Mutations in a minibinder against a RepB plasmid partition domain-containing protein

A surface that mixes exposed hydrophobic side chains with arginine, lysine and glutamate asks two things of a binder: to shield the nonpolar patches from water, and to avoid burying charges without partners. The largely helical site considered here is such a surface, on a RepB plasmid partition domain-containing protein from Hyphomicrobiales. All structures and binding outcomes below come from a structure prediction model, and none is measured in an assay.

Target sequence, possibly one domain of the protein: MKPIFQMSADARLLLGRLEKASVGELLAYDELSAVISRPVGGAFGPLRTALRRMLRDHDAVFACVTGKGVKRLSDAEIVDEGVQAMDKVRRRAQRSVERQMKADFSKLDRERQARFSAQVSVMGTIAFMARGSSVEKLAKATTPDRKELPVAETLKLFAK

Starting binder, 85 residues in four helices: MSKEEILQELLKEIEKGNIDEEEYLKYLVKLYGSPEEMIVNLKIMIEILRELLEESDMSEREIELIEMAIEYLEEMLEAVKEALQ

Here is the predicted structure of the unmutated complex.
């Protein structure tokens, strides 16, 4: 079943409007709803798809202003919000791990050991992805580009 | 190295803020040891991230970061599955 995995007509229309947004401009949810003649909120899938495409293809970051709409961020705001978002997510995951650290890992059953290891691994994913999205783009402007391993090549590490 | 020791090392590197994608992937390989175990644990990691998304006090940037992490892990999961076929 594939009807929702390609960029929908709604997402394309929203992308068109997002592409025209100036830095600092707030696009109200009512305005976005008018673009597609259908209610748009912060959790609306096609809006999230269009926002991700703006980040990927145009290096444009939008922040949701709760209850109001989405705002295109300045470079300074991108850095500040990225740092705060990473810190908040990291602290939430860290509090969960800290509670679990009070248990003796070797005495946990297999399921709980797997969940604990997955929690730590998730913290790792979040940590490097925050670096790769905001800081790496700024570093590219000022330092040589680093090669990233393609996901498909990750499997070669198992072969040693 | 025991799994517990590998986890403690990974936590230390995360807290330092120095972990990059290459280093992270090496830790995952050490932790899980095989593509079959990687698949099992990637599914658990994705579940954890989806549970995190259900929390009501997240900013849109936090949500975006978590959604990007889910997408990354789902791509890895599919690549590992294809390699085992």
């Amino acid at each position: 079943m594939k009807p929702i995995f390609q960029m929908s007509a709604d997402a394309r229309l929203l992308l068109g409007r997002l592409e025209k947004a100036s830095v600092g401009e707030l696009l109200a949810y009512d305005e976005l709803s008018a673009v597609i003649s259908r209610p748009v909120g912060g959790a609306f899938g096609p809006l999230r798809t269009a926002l991700r495409r703006m980040l990927r293809d145009h290096d444009a970051v939008f922040a949701c202003v709760t209850g109001k709409g989405v705002k295109r961020l300045s470079d300074a705001e991108i850095v500040d919000e990225g740092v705060q978002a990473m810190d908040k997510v990291r602290r939430r995951a860290q509090r969960s791990v800290e509670r679990q650290m009070k248990a003796d890992f070797s005495k946990l059953d297999r399921e709980r050991q797997a969940r604990f290891s997955a929690q730590v691994s998730v913290m790792g994913t979040i940590a490097f992805m925050a670096r790769g999205s905001s800081v790496e783009k700024l570093a590219k402007a000022t330092t040589p580009d680093r090669k990233e391993l393609p996901v498909a090549e990750t499997l070669k590490l198992f072969a040693k | 190295m025991s799994k517990e020791e590998i986890l403690q090392e990974l936590l230390k590197e995360i807290e330092k803020g120095n972990i990059d994608e290459e280093e992270y992937l090496k830790y995952l390989v050490k932790l899980y040891g095989s593509p079959e175990e990687m698949i099992v644990n990637l599914k658990i990691m994705i579940e954890i991230l989806r549970e995190l998304l259900e929390e009501s006090d997240m900013s849109e940037r936090e949500i975006e970061l978590i959604e990007m992490a889910i997408e990354y892990l789902e791509e890895m999961l599919e690549a590992v599955k294809e390699a085992l076929q």

Each round mutates the template, meaning the best design so far. Mutated residues always belong to the binder.

Round 1. Leu11 to Met, Glu22 to Lys and Glu37 to Ile, when placed in the template, seem highly unfavorable to predicted binding. In the template, Leu11 rests on target Val120 and Met123, Glu22 lies against target Leu149, and Glu37 forms a salt bridge with target Arg110. Isoleucine cannot keep that bridge, and lysine reverses a charge. The variant has no reliable modelled placement, however, so the cause stays open. The template is unchanged.

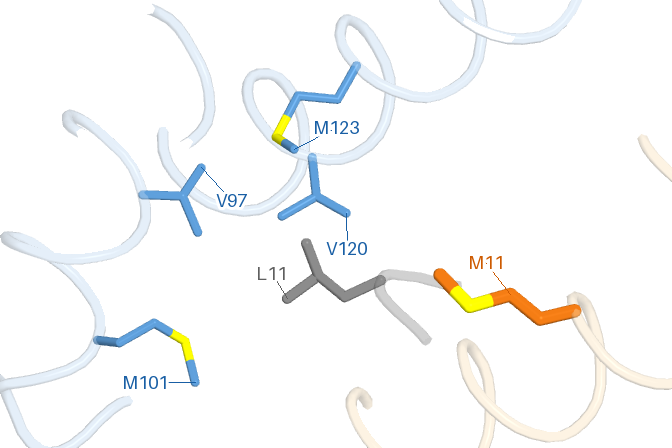
Leu11 to Met, overlaid on the earlier pose near target Val97, Met101, Val120 and Met123, with the old side chain gray, the new one orange and target residues blue. In every panel, a dashed line is a polar contact in that particular model; only those that persist from model to model count as bonds in the text.

Round 2. Tyr72 to Trp pushes predicted binding downward. On helix 4, the tyrosine contacts target Phe128 and Met129. Tryptophan keeps both and reaches target Leu149, while binder Ser59 gains a hydrogen bond to target Glu81. These added contacts do not explain the decline, and tyrosine stays.

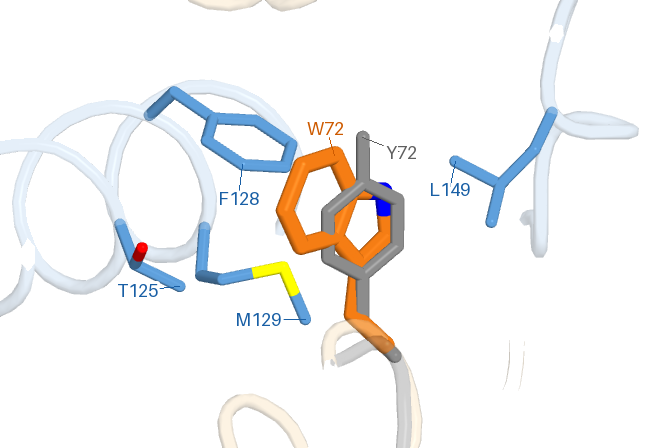
Tyr72 to Trp beside target Thr125, Phe128, Met129 and Leu149, with the old binder overlaid on the new pose.

Round 3. Relative to the template, Ile14 to Leu, Glu15 to Met and Glu22 to Arg seem to strongly disfavor formation of the modelled complex. Ile14 originally fits against target Met123, Gly124 and Ala127, while Glu15 only grazes target Gln94. The variant cannot be positioned with confidence and is dropped. As in round 1, a positive charge replaces Glu22, which makes that reversal a suspect, though it is never tested alone.

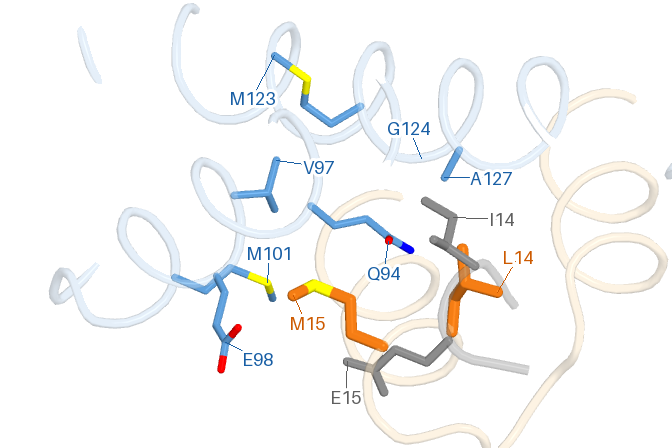
Ile14 to Leu and Glu15 to Met near target Gln94, Met123, Gly124 and Ala127.

Round 4. With Ile44 to Phe, Glu60 to Ser and Met68 to Leu, the binder is predicted to hold the target less firmly. In the template, Ile44 meets target Ala118, Met68 meets target Met129, and Glu60 has no stable partner. A bulky ring or a branched leucine might fit these spots poorly, but the model yields no dependable pose to check. None of the mutations is kept.

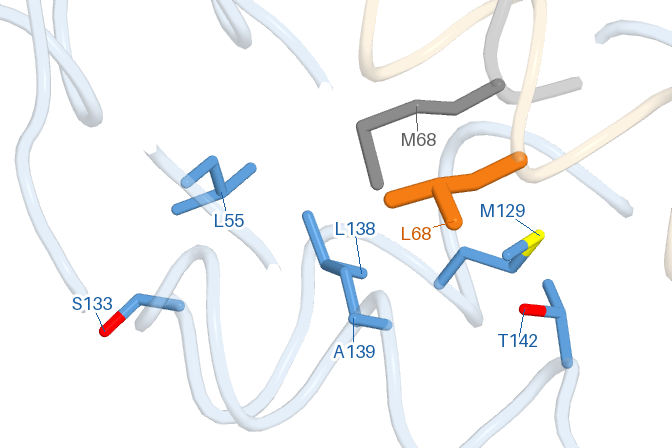
Met68 to Leu near target Leu55, Met129, Leu138 and Thr142.

Round 5. The Ile19 to Gly variant is predicted to bind the target far worse. Residue 19 lies in the loop after helix 1, where its backbone hydrogen-bonds to target Arg131. Glycine could in principle make the same bond, yet the variant finds no convincing pose. Removing the side chain may loosen the loop or weaken the binder's own packing. Isoleucine remains.

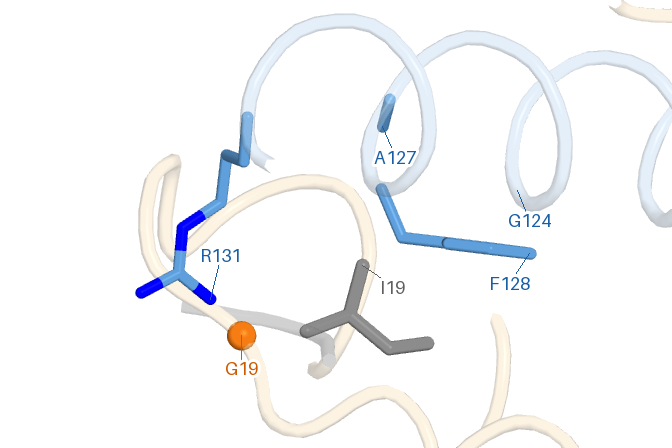
Ile19 to Gly, overlaid on the earlier pose near target Gly124, Ala127, Phe128 and Arg131.

Round 6. Glu21 to Asp, Glu62 to Ser and Glu71 to Ser appear highly unfavorable to predicted binding. In the template, Glu62 lies along target Ala85 and Val89 and forms salt bridges with target Lys88 and Arg92. Glu21 touches target Phe128, and Glu71 has no lasting contact. Serine lacks the reach and charge of Glu62, a plausible cost, but the pose is uncertain and the mutations cannot be separated. All are discarded.

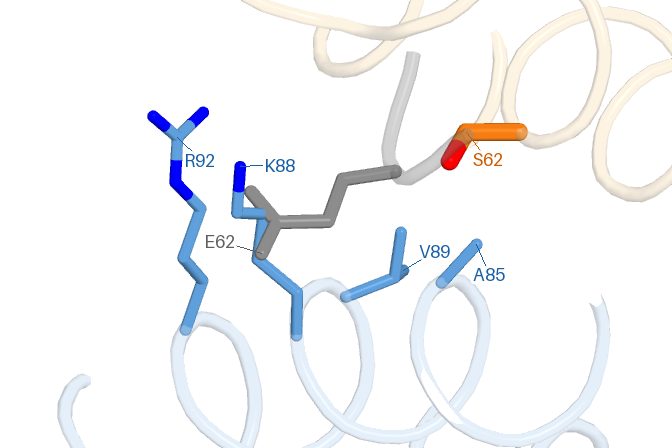
Glu62 to Ser near target Ala85, Lys88, Val89 and Arg92.

Round 7. Together, Tyr32 to Trp, Ile44 to Val and Glu55 to Asn push predicted binding downward. The template's Tyr32 hydrogen-bonds to target Ser121, Ile44 covers target Ala118, and Glu55 pairs with target Arg92. The replacements remove a hydroxyl, a methyl group and a charge, respectively. Any of these could matter, and no trustworthy pose distinguishes them. The template stands.

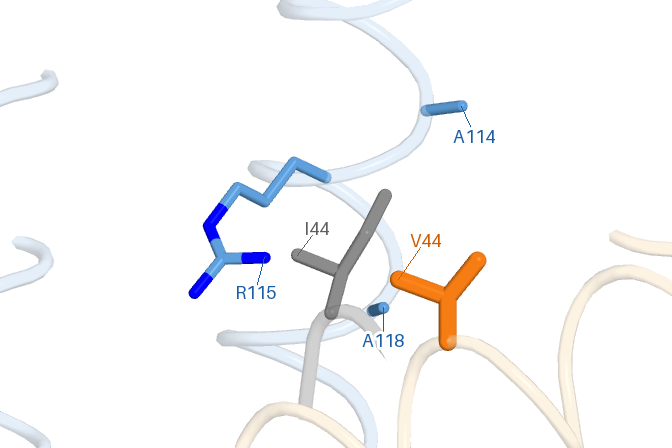
Ile44 to Val near target Ala114, Arg115 and Ala118.

Round 8. Relative to the template, Met58 to Ile seems to favor formation of the modelled complex. In the loop before helix 4, methionine only brushes target Arg92. Isoleucine rests against that arginine, and its backbone hydrogen-bonds to target Arg48. Elsewhere, binder Leu11 gains contact with target Met101, while binder Glu62 loses its salt bridge to target Lys88. The stiffer, β-branched residue may settle the loop in a shape that suits the arginines. Ile58 is carried forward.

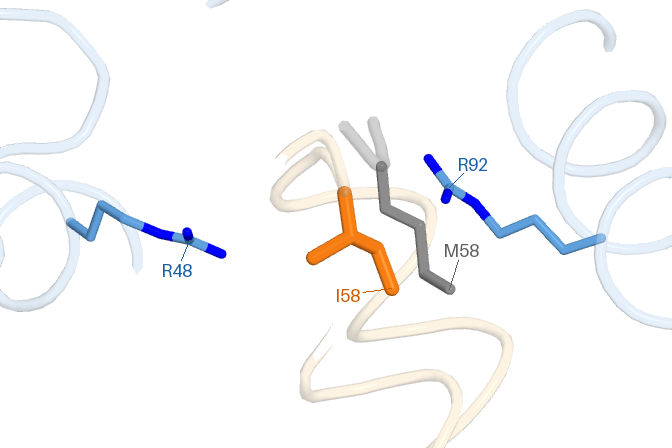
Met58 to Ile beside target Arg48 and Arg92, with the old binder overlaid on the new pose.

Round 9. With Arg61 to Leu, Leu65 to Phe and Ala69 to Asn, the binder is predicted to hold the target more firmly. All lie along one face of helix 4. Leu61 gives up the arginine's salt bridge to target Glu81 but reaches target Leu55, Val61 and Leu138. Phe65 keeps the leucine's contacts with target Met86 and Leu138, leaves Ala85, and adds Val89, Ile126, Met129 and Ala130. Where alanine scarcely met the target, Asn69 sits against target Thr125, Ile126 and Met129 and hydrogen-bonds to the Ile126 backbone. Binder Glu64 and Glu67 also gain salt bridges to target Arg52. Fuller burial of a nonpolar patch probably helps, although the credit is shared. All three mutations enter the template.

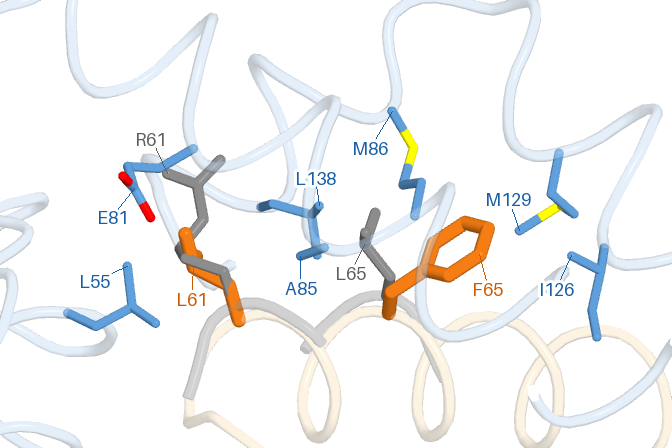
Arg61 to Leu and Leu65 to Phe among target Leu55, Glu81, Met86, Ile126, Met129 and Leu138.

Round 10. The variant carrying Glu4 to Phe, Asp20 to Trp and Glu67 to Ser is predicted to bind much worse. In the template, Glu4 touches target Phe105, Asp20 skims target Phe128 and Arg131, and Glu67 pairs with target Arg52. Losing that pair, or exchanging acids for large rings at the rim, could be responsible, but the complex is too uncertain to tell. The set is rejected.

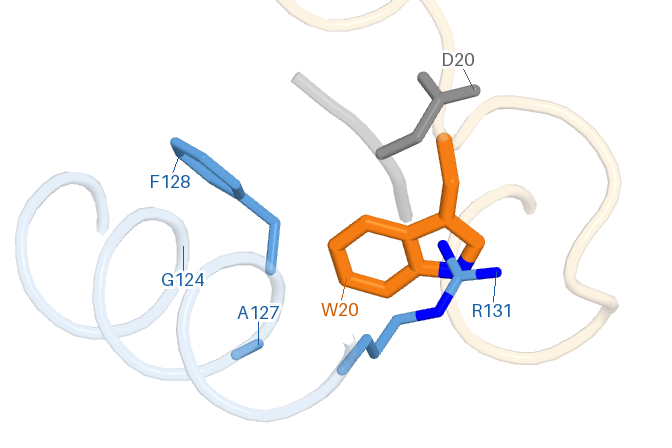
Asp20 to Trp, overlaid on the earlier pose near target Ala127, Phe128 and Arg131.

Round 11. Ile19 to Met seems inconsequential for predicted binding. Methionine preserves the backbone hydrogen bond to target Arg131 and adds contact with target Gly124, while binder Met68 slips away from target Ser134 and Lys137. Taken with round 5, this suggests that the loop needs a substantial side chain here, with some latitude in shape. The template keeps Ile19.

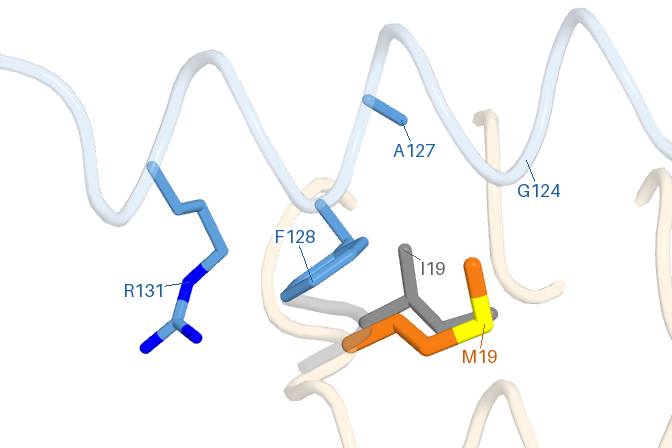
Ile19 to Met near target Gly124, Ala127, Phe128 and Arg131.

Round 12. Leu11 to Ile, Gly33 to Glu and Ala79 to Gly leave predicted binding essentially where it is. Ile11 keeps the leucine's contacts with target Met101, Val120 and Met123 and adds Val97. Residue 33 stays at the fringe of target Phe158, and Gly79 largely loses the alanine's contact with target Val151. Small gains and losses may cancel, and nothing is carried forward.

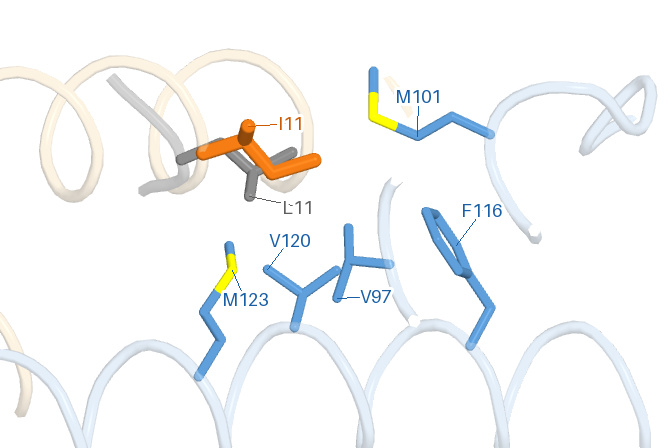
Leu11 to Ile among target Val97, Met101, Phe116, Val120 and Met123.

Round 13. Relative to the template, Leu7 to Ala, Leu11 to Tyr and Ile44 to Leu seem to leave the modelled complex about as favorable. Ala7 relinquishes most of the leucine's contact with target Phe105, Phe116, Ser117 and Val120. Tyr11 leaves target Val120 but reaches Val97 and hydrogen-bonds to Glu98. Leu44 still covers target Ala118 and adds Ala114. The larger residue at 11 may compensate for the smaller one at 7. The template is retained.

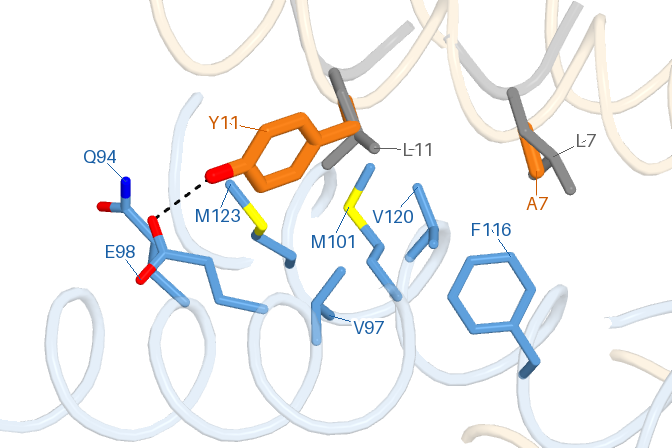
Leu11 to Tyr and Leu7 to Ala near target Val97, Glu98, Met101, Phe116 and Val120.

Round 14. With Glu21 to Trp, Met45 to Ala and Leu49 to Ile, the binder is expected to hold the target about as firmly. Trp21 extends the contact with target Phe128 to Ala127, Ala45 withdraws from target Ala118, Ser121 and Val122, and Ile49 meets target Val122 as leucine does. Binder Ile19 and Tyr24 lose hydrogen bonds to target Arg131 and the Ser121 backbone, respectively. New contacts, including binder Tyr32 against target Phe158, may offset these losses. The mutations are not adopted.

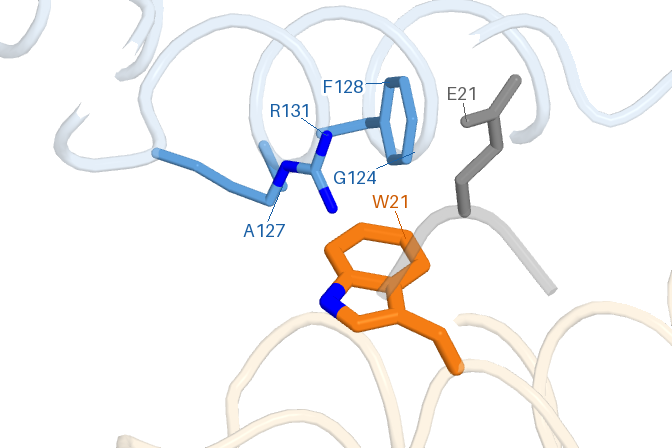
Glu21 to Trp beside target Gly124, Ala127, Phe128 and Arg131, with the old binder overlaid on the new pose.

Round 15. The variant with Glu60 to Ile, Met68 to Gln and Ala79 to Glu is predicted to bind better. Ile60 trades a salt bridge with target Arg48 for contact with target Leu51, and stays against Arg52. Gln68 leaves target Met129, Ser134 and Lys137, keeps Leu138, reaches Pro144 and hydrogen-bonds to the Thr142 backbone. Glu79 retains contact with target Val151 and adds a salt bridge to Arg146. Polar partners for this target loop may suit it better than nonpolar ones, though no mutation is isolated. All three join the template.

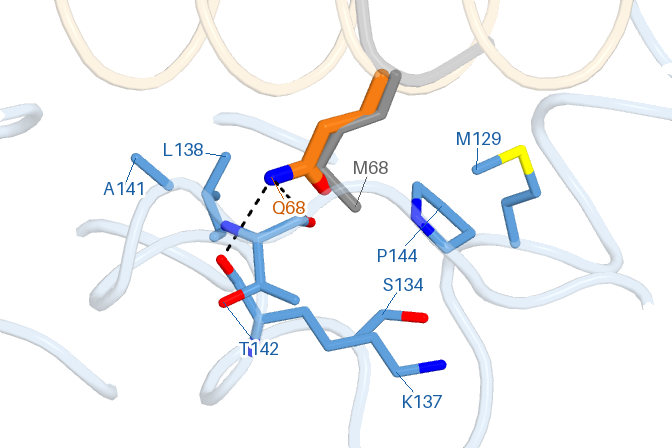
Met68 to Gln near target Met129, Leu138, Thr142 and Pro144.

Round 16. Glu4 to Arg, Glu21 to Ala and Leu61 to Thr, when placed in the template, seem unfavorable to predicted binding. The first two remove acids lying close to target Asp104 and Glu148, but Arg4 largely loses contact with target Phe105, while Ala21 still touches target Phe128. Thr61 hydrogen-bonds to target Glu81 and meets Ala85, at the expense of Val61 and Leu138. Binder Tyr24 also loses contact with target Ser121 and Phe128. The lost packing may outweigh any electrostatic relief, and the template stays.

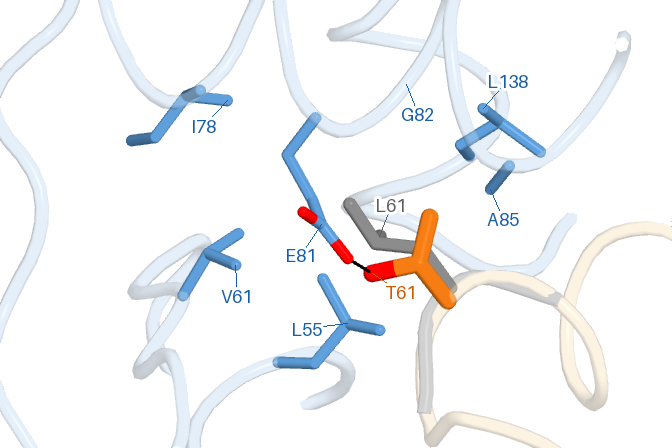
Leu61 to Thr near target Leu55, Val61, Glu81, Ala85 and Leu138.

The best design is the round 15 variant, which carries Ile58, Ile60, Leu61, Phe65, Gln68, Asn69 and Glu79. Its modelled interface is confident, and its predicted binding is far better than that of the starting design.

Final binder: MSKEEILQELLKEIEKGNIDEEEYLKYLVKLYGSPEEMIVNLKIMIEILRELLEESDISILEIEFIEQNIEYLEEMLEEVKEALQ

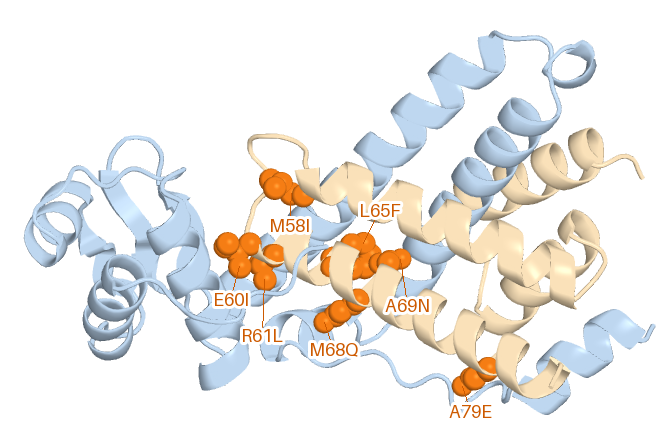
The final complex, with the target pale blue, the binder pale orange and side chains that differ from the start shown as orange spheres.

The predictions favor a binder that covers the target helix running from Phe116 to Met129 with mostly nonpolar side chains. Binder positions 7, 11, 14, 44, 45, 48 and 49 supply these, while Tyr24 and Tyr32 add hydrogen bonds to target serine and threonine residues. This region tolerates several substitutions, but none of those tried yields a predicted gain.

The gains lie in helix 4 and the loop before it. The predictions favor isoleucine at 58 and, as parts of combined changes, aliphatic residues at 60 and 61, phenylalanine at 65 against the target patch around Met86, Ile126 and Leu138, and amides at 68 and 69 that bond to the target backbone. Acids at 55, 64, 67 and 79 face target Arg92, Arg56, Arg52 and Arg146, respectively.

The clearest changes to avoid, each tested alone, are glycine at 19 and tryptophan at 72. With less certainty, because other mutations accompany them, the predictions also disfavor a positive charge at 22, threonine at 61, and serine in place of the glutamates at 62 and 67.